Nanobody substitutions against a Terrabacter SRPBCC family protein

The target is an SRPBCC family protein from Terrabacter, or possibly one domain of it. Its binding site is mostly helical and places a nonpolar patch among charged and polar side chains.

Target sequence: MSLMARLEKRWDARRTGLEPISCEVSTTVAASRERVWTFLVHPRSAQLLDPTVVKAFRVPGTPMAGVGEQHCTVLRQGDILAAHLTELVAIDAPRSIAFRSLTVPGGFLSSYGLEEVHGGCLLTYRVEGQVAAGSGAAAERAARSNATEALTMLRAVVESGAILPPPD

The binder is a nanobody (VHH) of 116 residues, starting from this sequence: EVQLVESGGGLVQAGGSLRLSCAASGSTISSNFVGWYRQAPGKQRVVVASINKKGRILYSNSVKGRFTISRDNAKNTVYLQMNSLKPEDTAVYYCWLVDNDGRDYWGQGTQVTVSS

Folding the sequences together gives this model.
């Protein structure tokens, strides 16, 4: 990398204060694409998959099963409760769904893709966004670790024969 | 290379108990998603119990209240305590680990046979 390229890279980071991150993880679930889709889009899926989640629900008054639908997830973090809001920005049932974060800074976008494969369903998760300059490598490692955990939990729940409660 | 070695299987009468152990090498139990699957003759392999790196535990409905998964991070070992065993629990039990890149690792399996 030339001196000018290094200086331009420093200038860009200093000017914006942000750097991009992205990751992609996949797992194969021994279940039909339709069954995986049902768990994935269920309004209370976060409660079923993560014991730190106190409540997960579709925000009343937002669209149902369409672009603009908003979801709230309330998490217990020690002695405090935190809320995370997301908005559905793209859906092509039962193949893909994408959300943007309304509460985490950095323009975070996440998406799930489902593909029928021999023996089940290939579930792919992608996340991208921006974080403080200098923290990108650590943030990508954390995002990959968290995504792998979430997908593995979803696979285990779906493959356990779990039955979803009725949607609200 | 990650290796998983199960032990503790065997023949037991209905109502009895067994404890399965899975010793891991080449990877750390506490840093990974670990658990147990079982495969009955002629059936697909299904999850029995799992524990993630944050300690969240999942049981299949068929074993809730009877089986307990635990881990000993110092021994790098995951356990499955199986109580009130039924003939329907007869299967090969596999230790299972998923690393941070999503790669699966499986043990060779240990047979559990529950007689009536």
């Amino acid at each position: 990398m030339s001196l000018m390229a290094r200086l331009e890279k420093r200038w860009d980071a200093r000017r914006t204060g942000l750097e991009p991150i992205s990751c992609e993880v996949s797992t194969t679930v021994a279940a039909s694409r339709e069954r995986v889709w049902t768990f994935l889009v269920h309004p209370r899926s976060a409660q079923l998959l993560d014991p730190t989640v106190v409540k997960a629900f579709r925000v009343p008054g937002t669209p149902m099963a369409g672009v603009g639908e908003q979801h709230c997830t309330v998490l217990r973090q020690g002695d405090i409760l935190a809320a995370h809001l997301t908005e559905l920005v793209a859906i092509d049932a039962p193949r893909s769904i994408a959300f943007r974060s309304l509460t985490v800074p950095g323009g975070f976008l996440s998406s799930y893709g489902l593909e029928e494969v021999h023996g089940g369903c290939l579930l792919t998760y992608r996340v991208e966004g921006q974080v403080a300059a200098g923290s990108g490598a650590a943030a990508e490692r954390a995002a990959r670790s968290n995504a792998t955990e979430a997908l593995t939990m979803l696979r285990a729940v779906v493959e356990s024969g779990a039955i979803l409660p009725p949607p609200d | 290379e990650v290796q998983l070695v199960e032990s503790g299987g065997g023949l037991v009468q209905a109502g009895g108990s067994l404890r399965l152990s899975c010793a891991a090498s080449g990877s750390t139990i506490s840093s990974n998603f670990v658990g147990w699957y079982r495969q009955a003759p002629g059936k697909q392999r299904v999850v029995v119990a799992s524990i993630n790196k944050k300690g969240r535990i999942l049981y299949s409905n068929s074993v809730k209240g009877r089986f307990t998964i635990s881990r000993d991070n110092a021994k790098n070992t995951v356990y499955l305590q199986m109580n009130s065993l039924k003939p329907e629990d007869t299967a090969v039990y596999y230790c299972w680990l998923v690393d941070n890149d999503g790669r699966d690792y499986w043990g060779q399996g240990t047979q559990v046979t529950v007689s009536s």

Numbering runs sequentially along each chain and follows no antibody scheme. All structures and binding effects here, however reasonable they look, are computed and have not been measured.

In the starting model, the binder lies along the target helix that spans R144 to S160. F33 in CDR1, L58 in CDR2, and W96 and V98 in CDR3 cover the patch formed by target T152, M153, A156 and V157, with polar contacts around them. Each mutant is built on and compared with the template, meaning the best design so far.

The substitution L58M is predicted to be strongly deleterious. In the template, this CDR2 leucine rests against target A156 and V157, whereas the mutant cannot be placed on the target with confidence. Methionine is also hydrophobic, but it is longer, unbranched and more flexible, so this small patch may be selective for shape as well as nonpolar character.

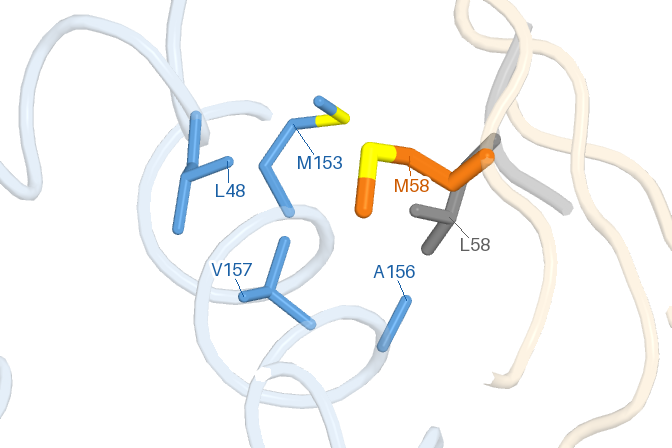
L58M beside target L48, M153, A156 and V157, with the old side chain in gray, the new one in orange and target residues in blue. Dashes in these pictures mark polar contacts in a single prediction; the text follows the consensus of the predictions, so the two can differ.

D104T ranks far worse than the template. The aspartate, in CDR3, forms a salt bridge with target R155. Threonine has no charge to offer the arginine, which plausibly explains why no reliable binding arrangement emerges.

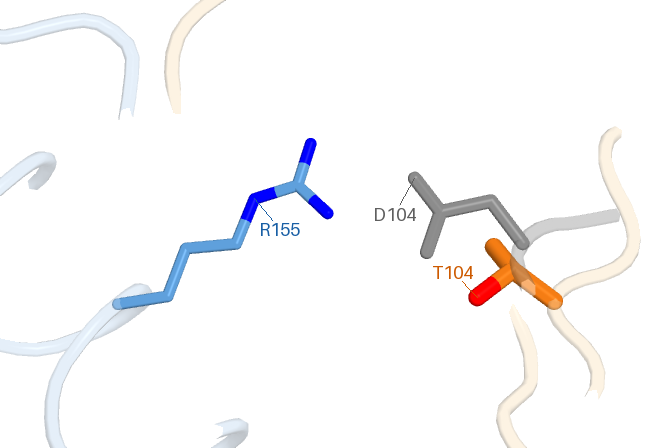
D104T shown with target R155.

With F33I, the modelled interaction gets weaker. The phenylalanine spreads across target E149, T152, M153 and A156, while isoleucine retains only E149. Binder L58 picks up a contact with target M153, but that does not make up the difference. A side chain that branches close to the backbone seems to fit this helix face less well than a flat ring.

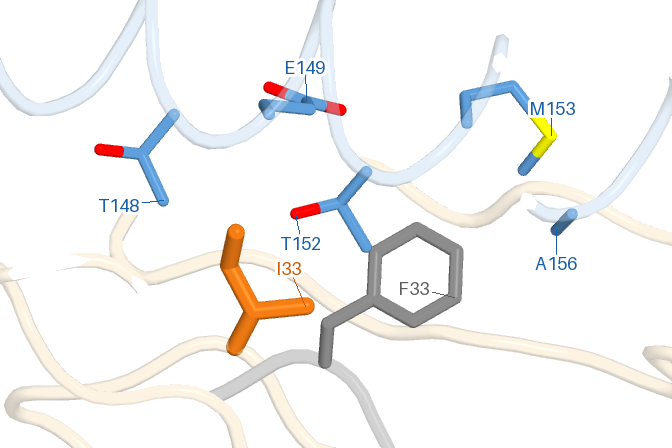
F33I facing target T148, E149, T152, M153 and A156.

N52E+D101E is predicted to diminish binding. In the template, N52 in CDR2 lies against target E149, and D101 in CDR3 only grazes target R144 and T148. The mutant's position is too uncertain to read new contacts from. Repulsion between the new glutamate at 52 and target E149 is a reasonable suspect, but the effects of the two substitutions cannot be separated.

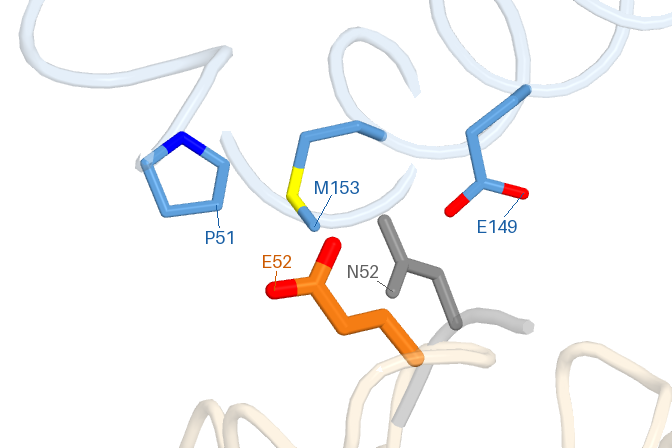
N52E near target P51, E149 and M153.

F33L is predicted to be very harmful. The ring's broad contact with the target helix gives way to a model with no dependable interface. Leucine keeps the position hydrophobic, so the likelier problem is how its forked shape sits against the helix.

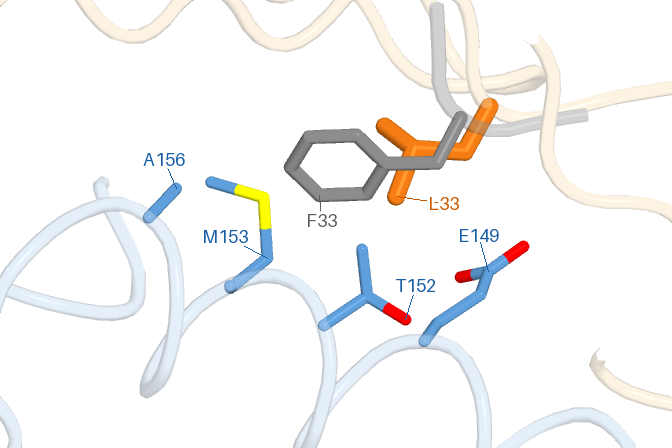
F33L with target E149, T152, M153 and A156.

V98W makes the modelled interaction much weaker. This CDR3 valine sits against target T152, which binder F33 and W96 also touch. The mutant has no well-defined placement, perhaps because a large indole cannot fit into a space already shared with other side chains.

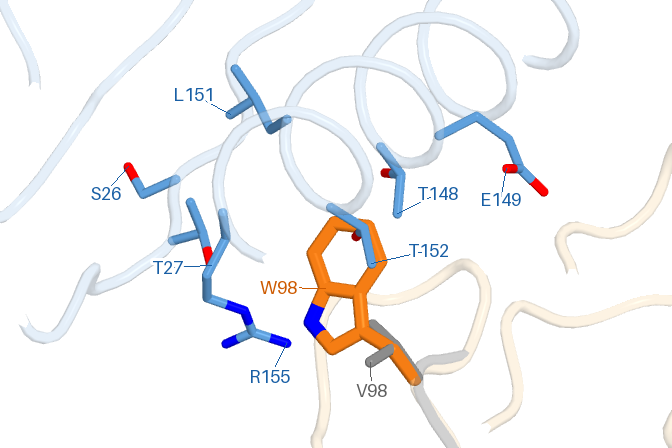
V98W laid onto the template's pose, near target T27, T148, L151, T152 and R155.

For D104Y, the prediction is a steep loss of binding. The salt bridge to target R155 is no longer possible, and the complex becomes uncertain. Tyrosine can in principle stack on an arginine or hydrogen bond to it, but this result and the threonine one both suggest that the negative charge matters.

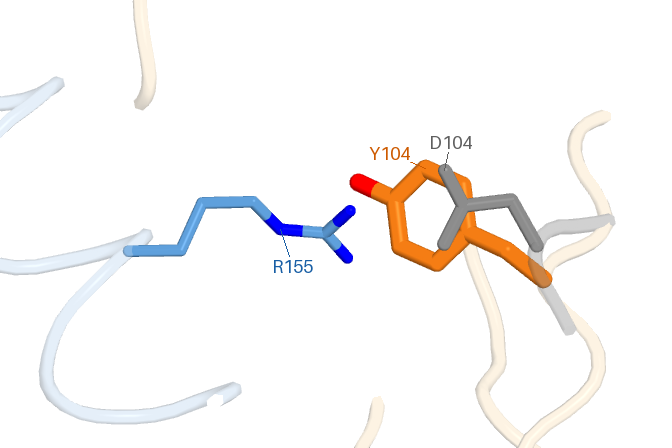
D104Y laid onto the template's pose, beside target R155.

The double mutant F33L+S50N ranks far worse. Binder S50, in CDR2, only brushes target A156 at the edge of the surface covered by binder F33, and neither replacement can be assigned trustworthy contacts. F33L alone already ranks far worse, so all that can be said of S50N is that it does not rescue it.

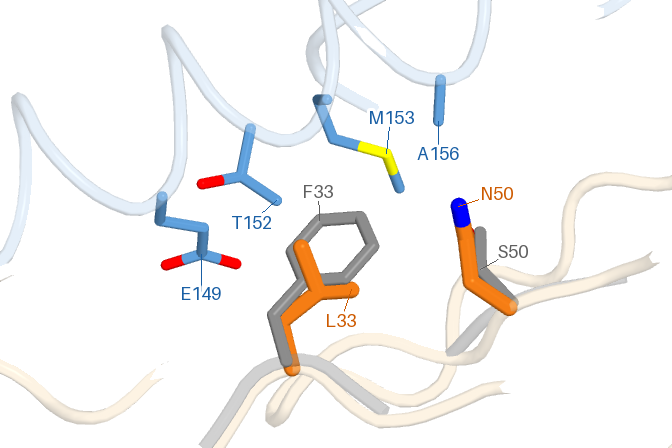
F33L+S50N opposite target E149, T152, M153 and A156.

F33N is predicted to diminish binding sharply, and the model settles on no clear orientation. Asparagine would put a polar amide where the ring meets target T152, M153 and A156. Burying that group without good hydrogen-bond partners is probably costly.

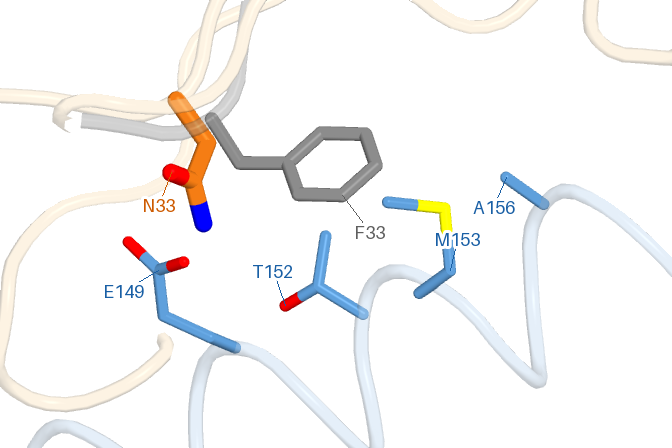
F33N alongside target E149, T152, M153 and A156.

D104E is predicted to boost binding greatly, and this mutant becomes the template. Glutamate keeps the salt bridge with target R155 while adding a methylene group of reach. Elsewhere, binder framework residue Y37 gains a hydrogen bond to the same arginine, and binder D101 comes to rest against target R144. The longer acid may let the charge pair form in a geometry that also suits its neighbours.

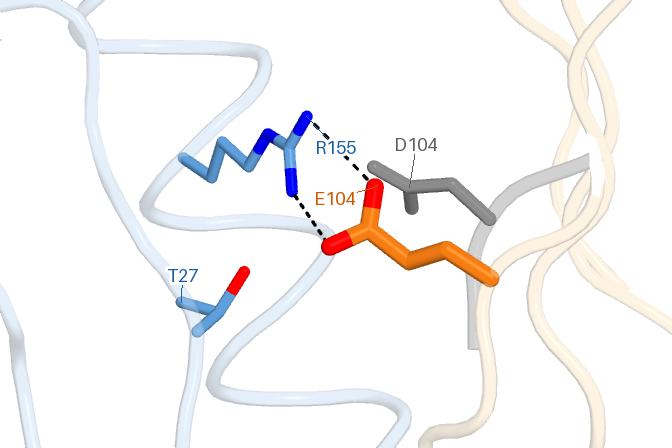
D104E with target T27 and R155.

G102N+E104K is predicted to be severely deleterious. In the template, G102 in CDR3 hardly meets target T148, and E104 pairs with target R155. The mutant yields no credible complex. Lysine would set a positive charge against the arginine, which fits the other results at 104, although the loss of glycine may contribute too.

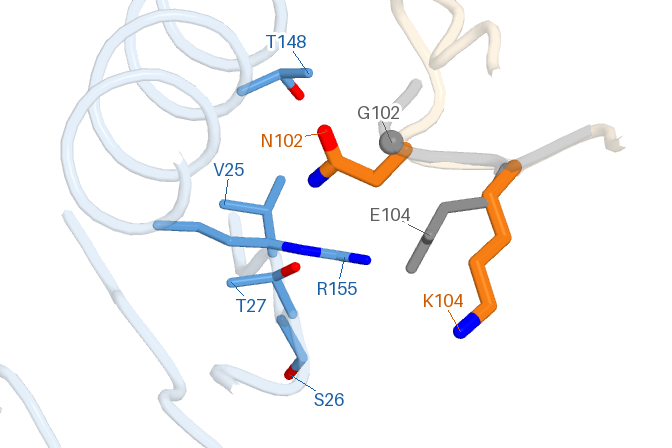
G102N+E104K laid onto the template's pose, near target V25, S26, T27, T148 and R155.

With R56F+N100D, the modelled interaction gets stronger, and both substitutions join D104E in the template. Before the change, R56 in CDR2 hydrogen bonds to the backbone of target L48 and L49 and leans on P51 and M153. Phenylalanine gives up the hydrogen bonds but keeps the proline and methionine contacts, both natural partners for an aromatic ring. In CDR3, D100 preserves the backbone hydrogen bond that N100 makes to target T148 and adds a hydrogen bond to target S145.

Binder K53 also gains a backbone hydrogen bond to target E149, while binder W96 and D101 lose their contacts with target R155 and R144, respectively. Either substitution, or both, could account for the net improvement.

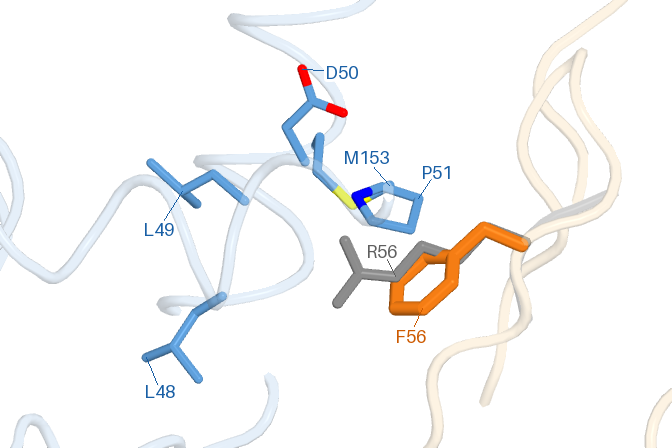
R56F beside target L48, L49, D50, P51 and M153.

N52H ranks far worse. The template's asparagine hydrogen bonds to target E149, whereas histidine touches E149 and P51 without making that bond. The losses spread: binder K53 gives up its hydrogen bonds to target S145 and E149, and binder F33 no longer reaches target M153. The bulkier ring appears to disturb a polar network that a small neutral amide supports.

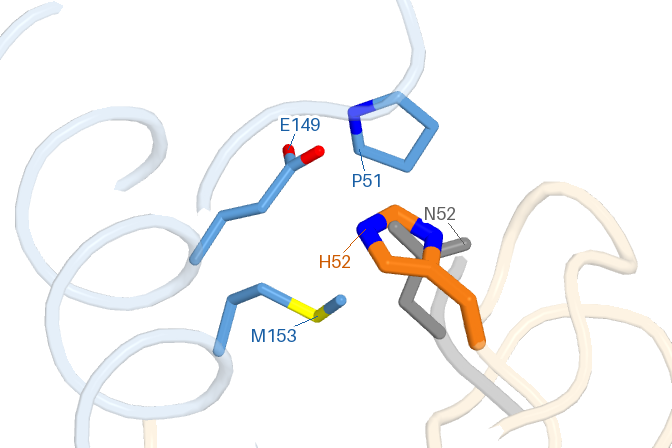
N52H facing target P51, E149 and M153.

L58V is predicted to be beneficial and is carried forward into the template. Valine still covers target A156 and V157, though it drops leucine's contact with S160. New contacts form between binder N61 and target G161, binder W96 and target R155, and binder D100 and target S145. In exchange, binder V47 leaves target S160 and binder K53 leaves target E149. A shorter side chain may let the binder seat itself more comfortably, which would also fit the poor result with the longer methionine.

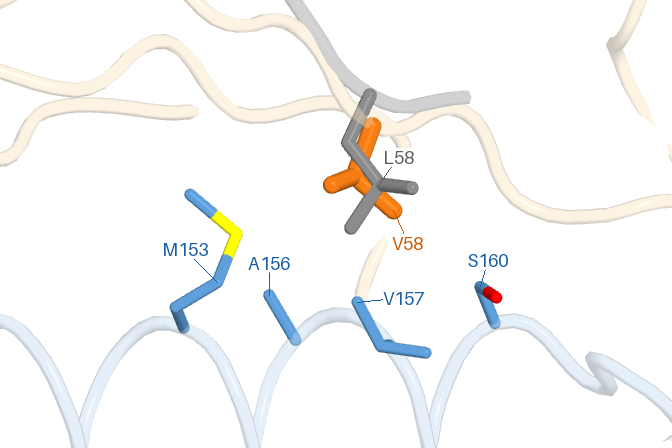
L58V with target M153, A156, V157 and S160.

F33D+K53E is predicted to be highly harmful, and no convincing bound arrangement is found. In the template, F33 contacts target E149, T152 and M153, and K53 in CDR2 hydrogen bonds to target S145. Both substitutions bring negative charge near target E149, and the aspartate would also face a partly nonpolar surface. Either could be responsible.

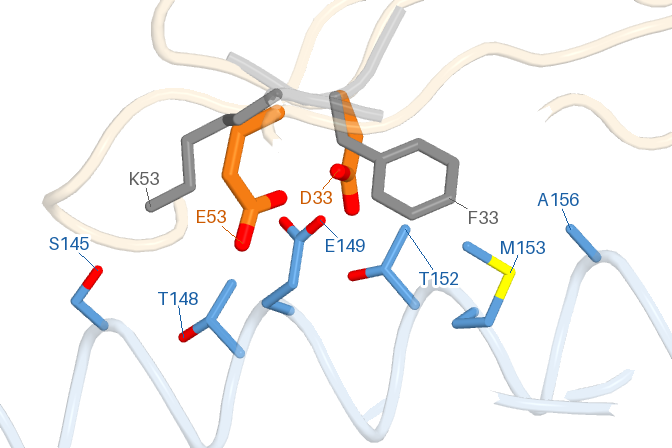
F33D+K53E laid onto the template's pose, near target S145, E149, T152 and M153.

G102R leaves the modelled interaction much weaker. Where glycine only skims target T148, arginine lies against both T148 and V25, while binder W96 loses its contact with target R155. These changes alone do not explain so large a drop. CDR3 may need glycine's backbone freedom here, or it may tolerate the added positive charge poorly.

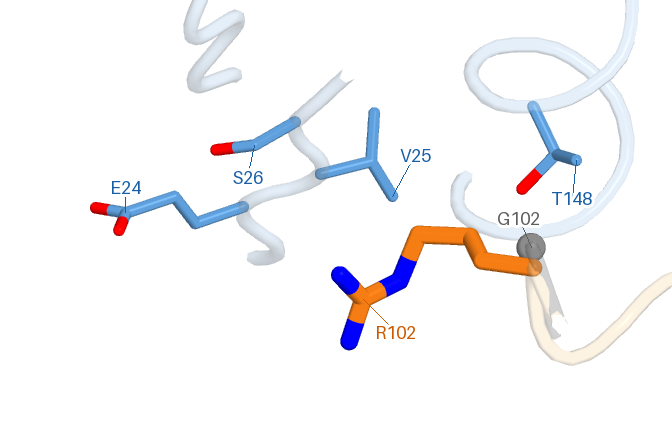
G102R next to target E24, V25, S26 and T148.

F33G is predicted to be neutral, so the template keeps F33. Glycine makes no lasting contact in place of the ring's packing against target E149, T152 and M153. The binder's framework contacts shift: Y37, Q44 and V47 gain packing against target R155, G119 and A156, respectively. Meanwhile binder Y37 loses its hydrogen bond to target E159, and binder N52 and N61 part from target M153 and G161.

The ring is therefore dispensable in this template, and the contacts do not fully explain why. An ill-fitting side chain may cost more than an empty space around which the binder can adjust. The isoleucine, leucine and asparagine mutants also derive from the starting design, which may depend more heavily on the ring.

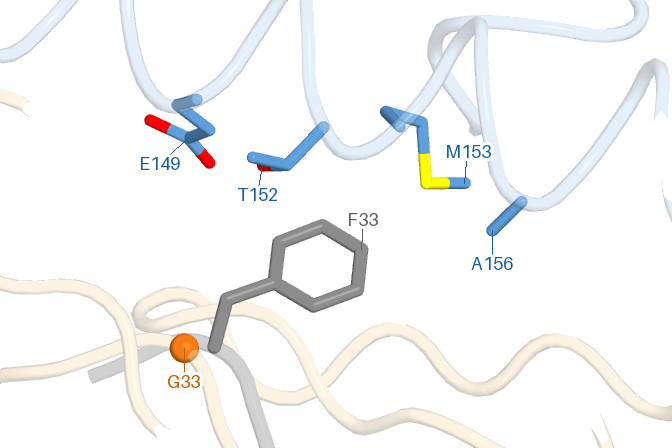
F33G opposite target E149, T152, M153 and A156.

The best design overall is R56F+L58V+N100D+D104E. It ranks far better than the starting design, and its interface is predicted with confidence.

Final sequence: EVQLVESGGGLVQAGGSLRLSCAASGSTISSNFVGWYRQAPGKQRVVVASINKKGFIVYSNSVKGRFTISRDNAKNTVYLQMNSLKPEDTAVYYCWLVDDDGREYWGQGTQVTVSS

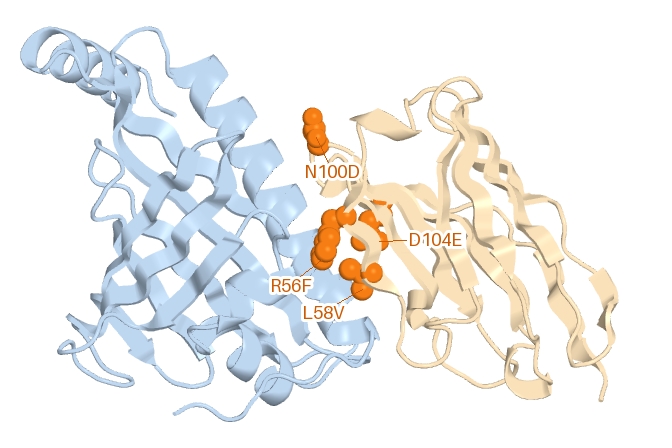
The whole final complex, with the target in pale blue, the binder in pale orange and the side chains that differ from the start as orange spheres.

Against this target, the predictions favor a binder that covers the nonpolar face of the helix and pairs with the polar residues around it. The clearest preference is for an acid at binder position 104 opposite target R155, with glutamate well ahead of aspartate and with binder Y37 and W96 engaging the same arginine. Compact hydrophobic side chains are preferred at binder 58, over target A156 and V157, and at binder 98, over target T152. Valine serves in both places. Asparagine suits binder 52, where it hydrogen bonds to target E149. Binder F56, against target P51 and M153, and binder D100, bonded to target S145 and T148, are favored as a pair.

At binder 33, phenylalanine fits and glycine is tolerated in the final background, while isoleucine, leucine and asparagine fare poorly in the starting one. The predictions also argue against removing the negative charge at 104, placing longer or bulkier side chains at 52, 58 or 98, and replacing G102 with arginine. More tentatively, since the evidence comes only from double mutants, they disfavor new acids facing target E149.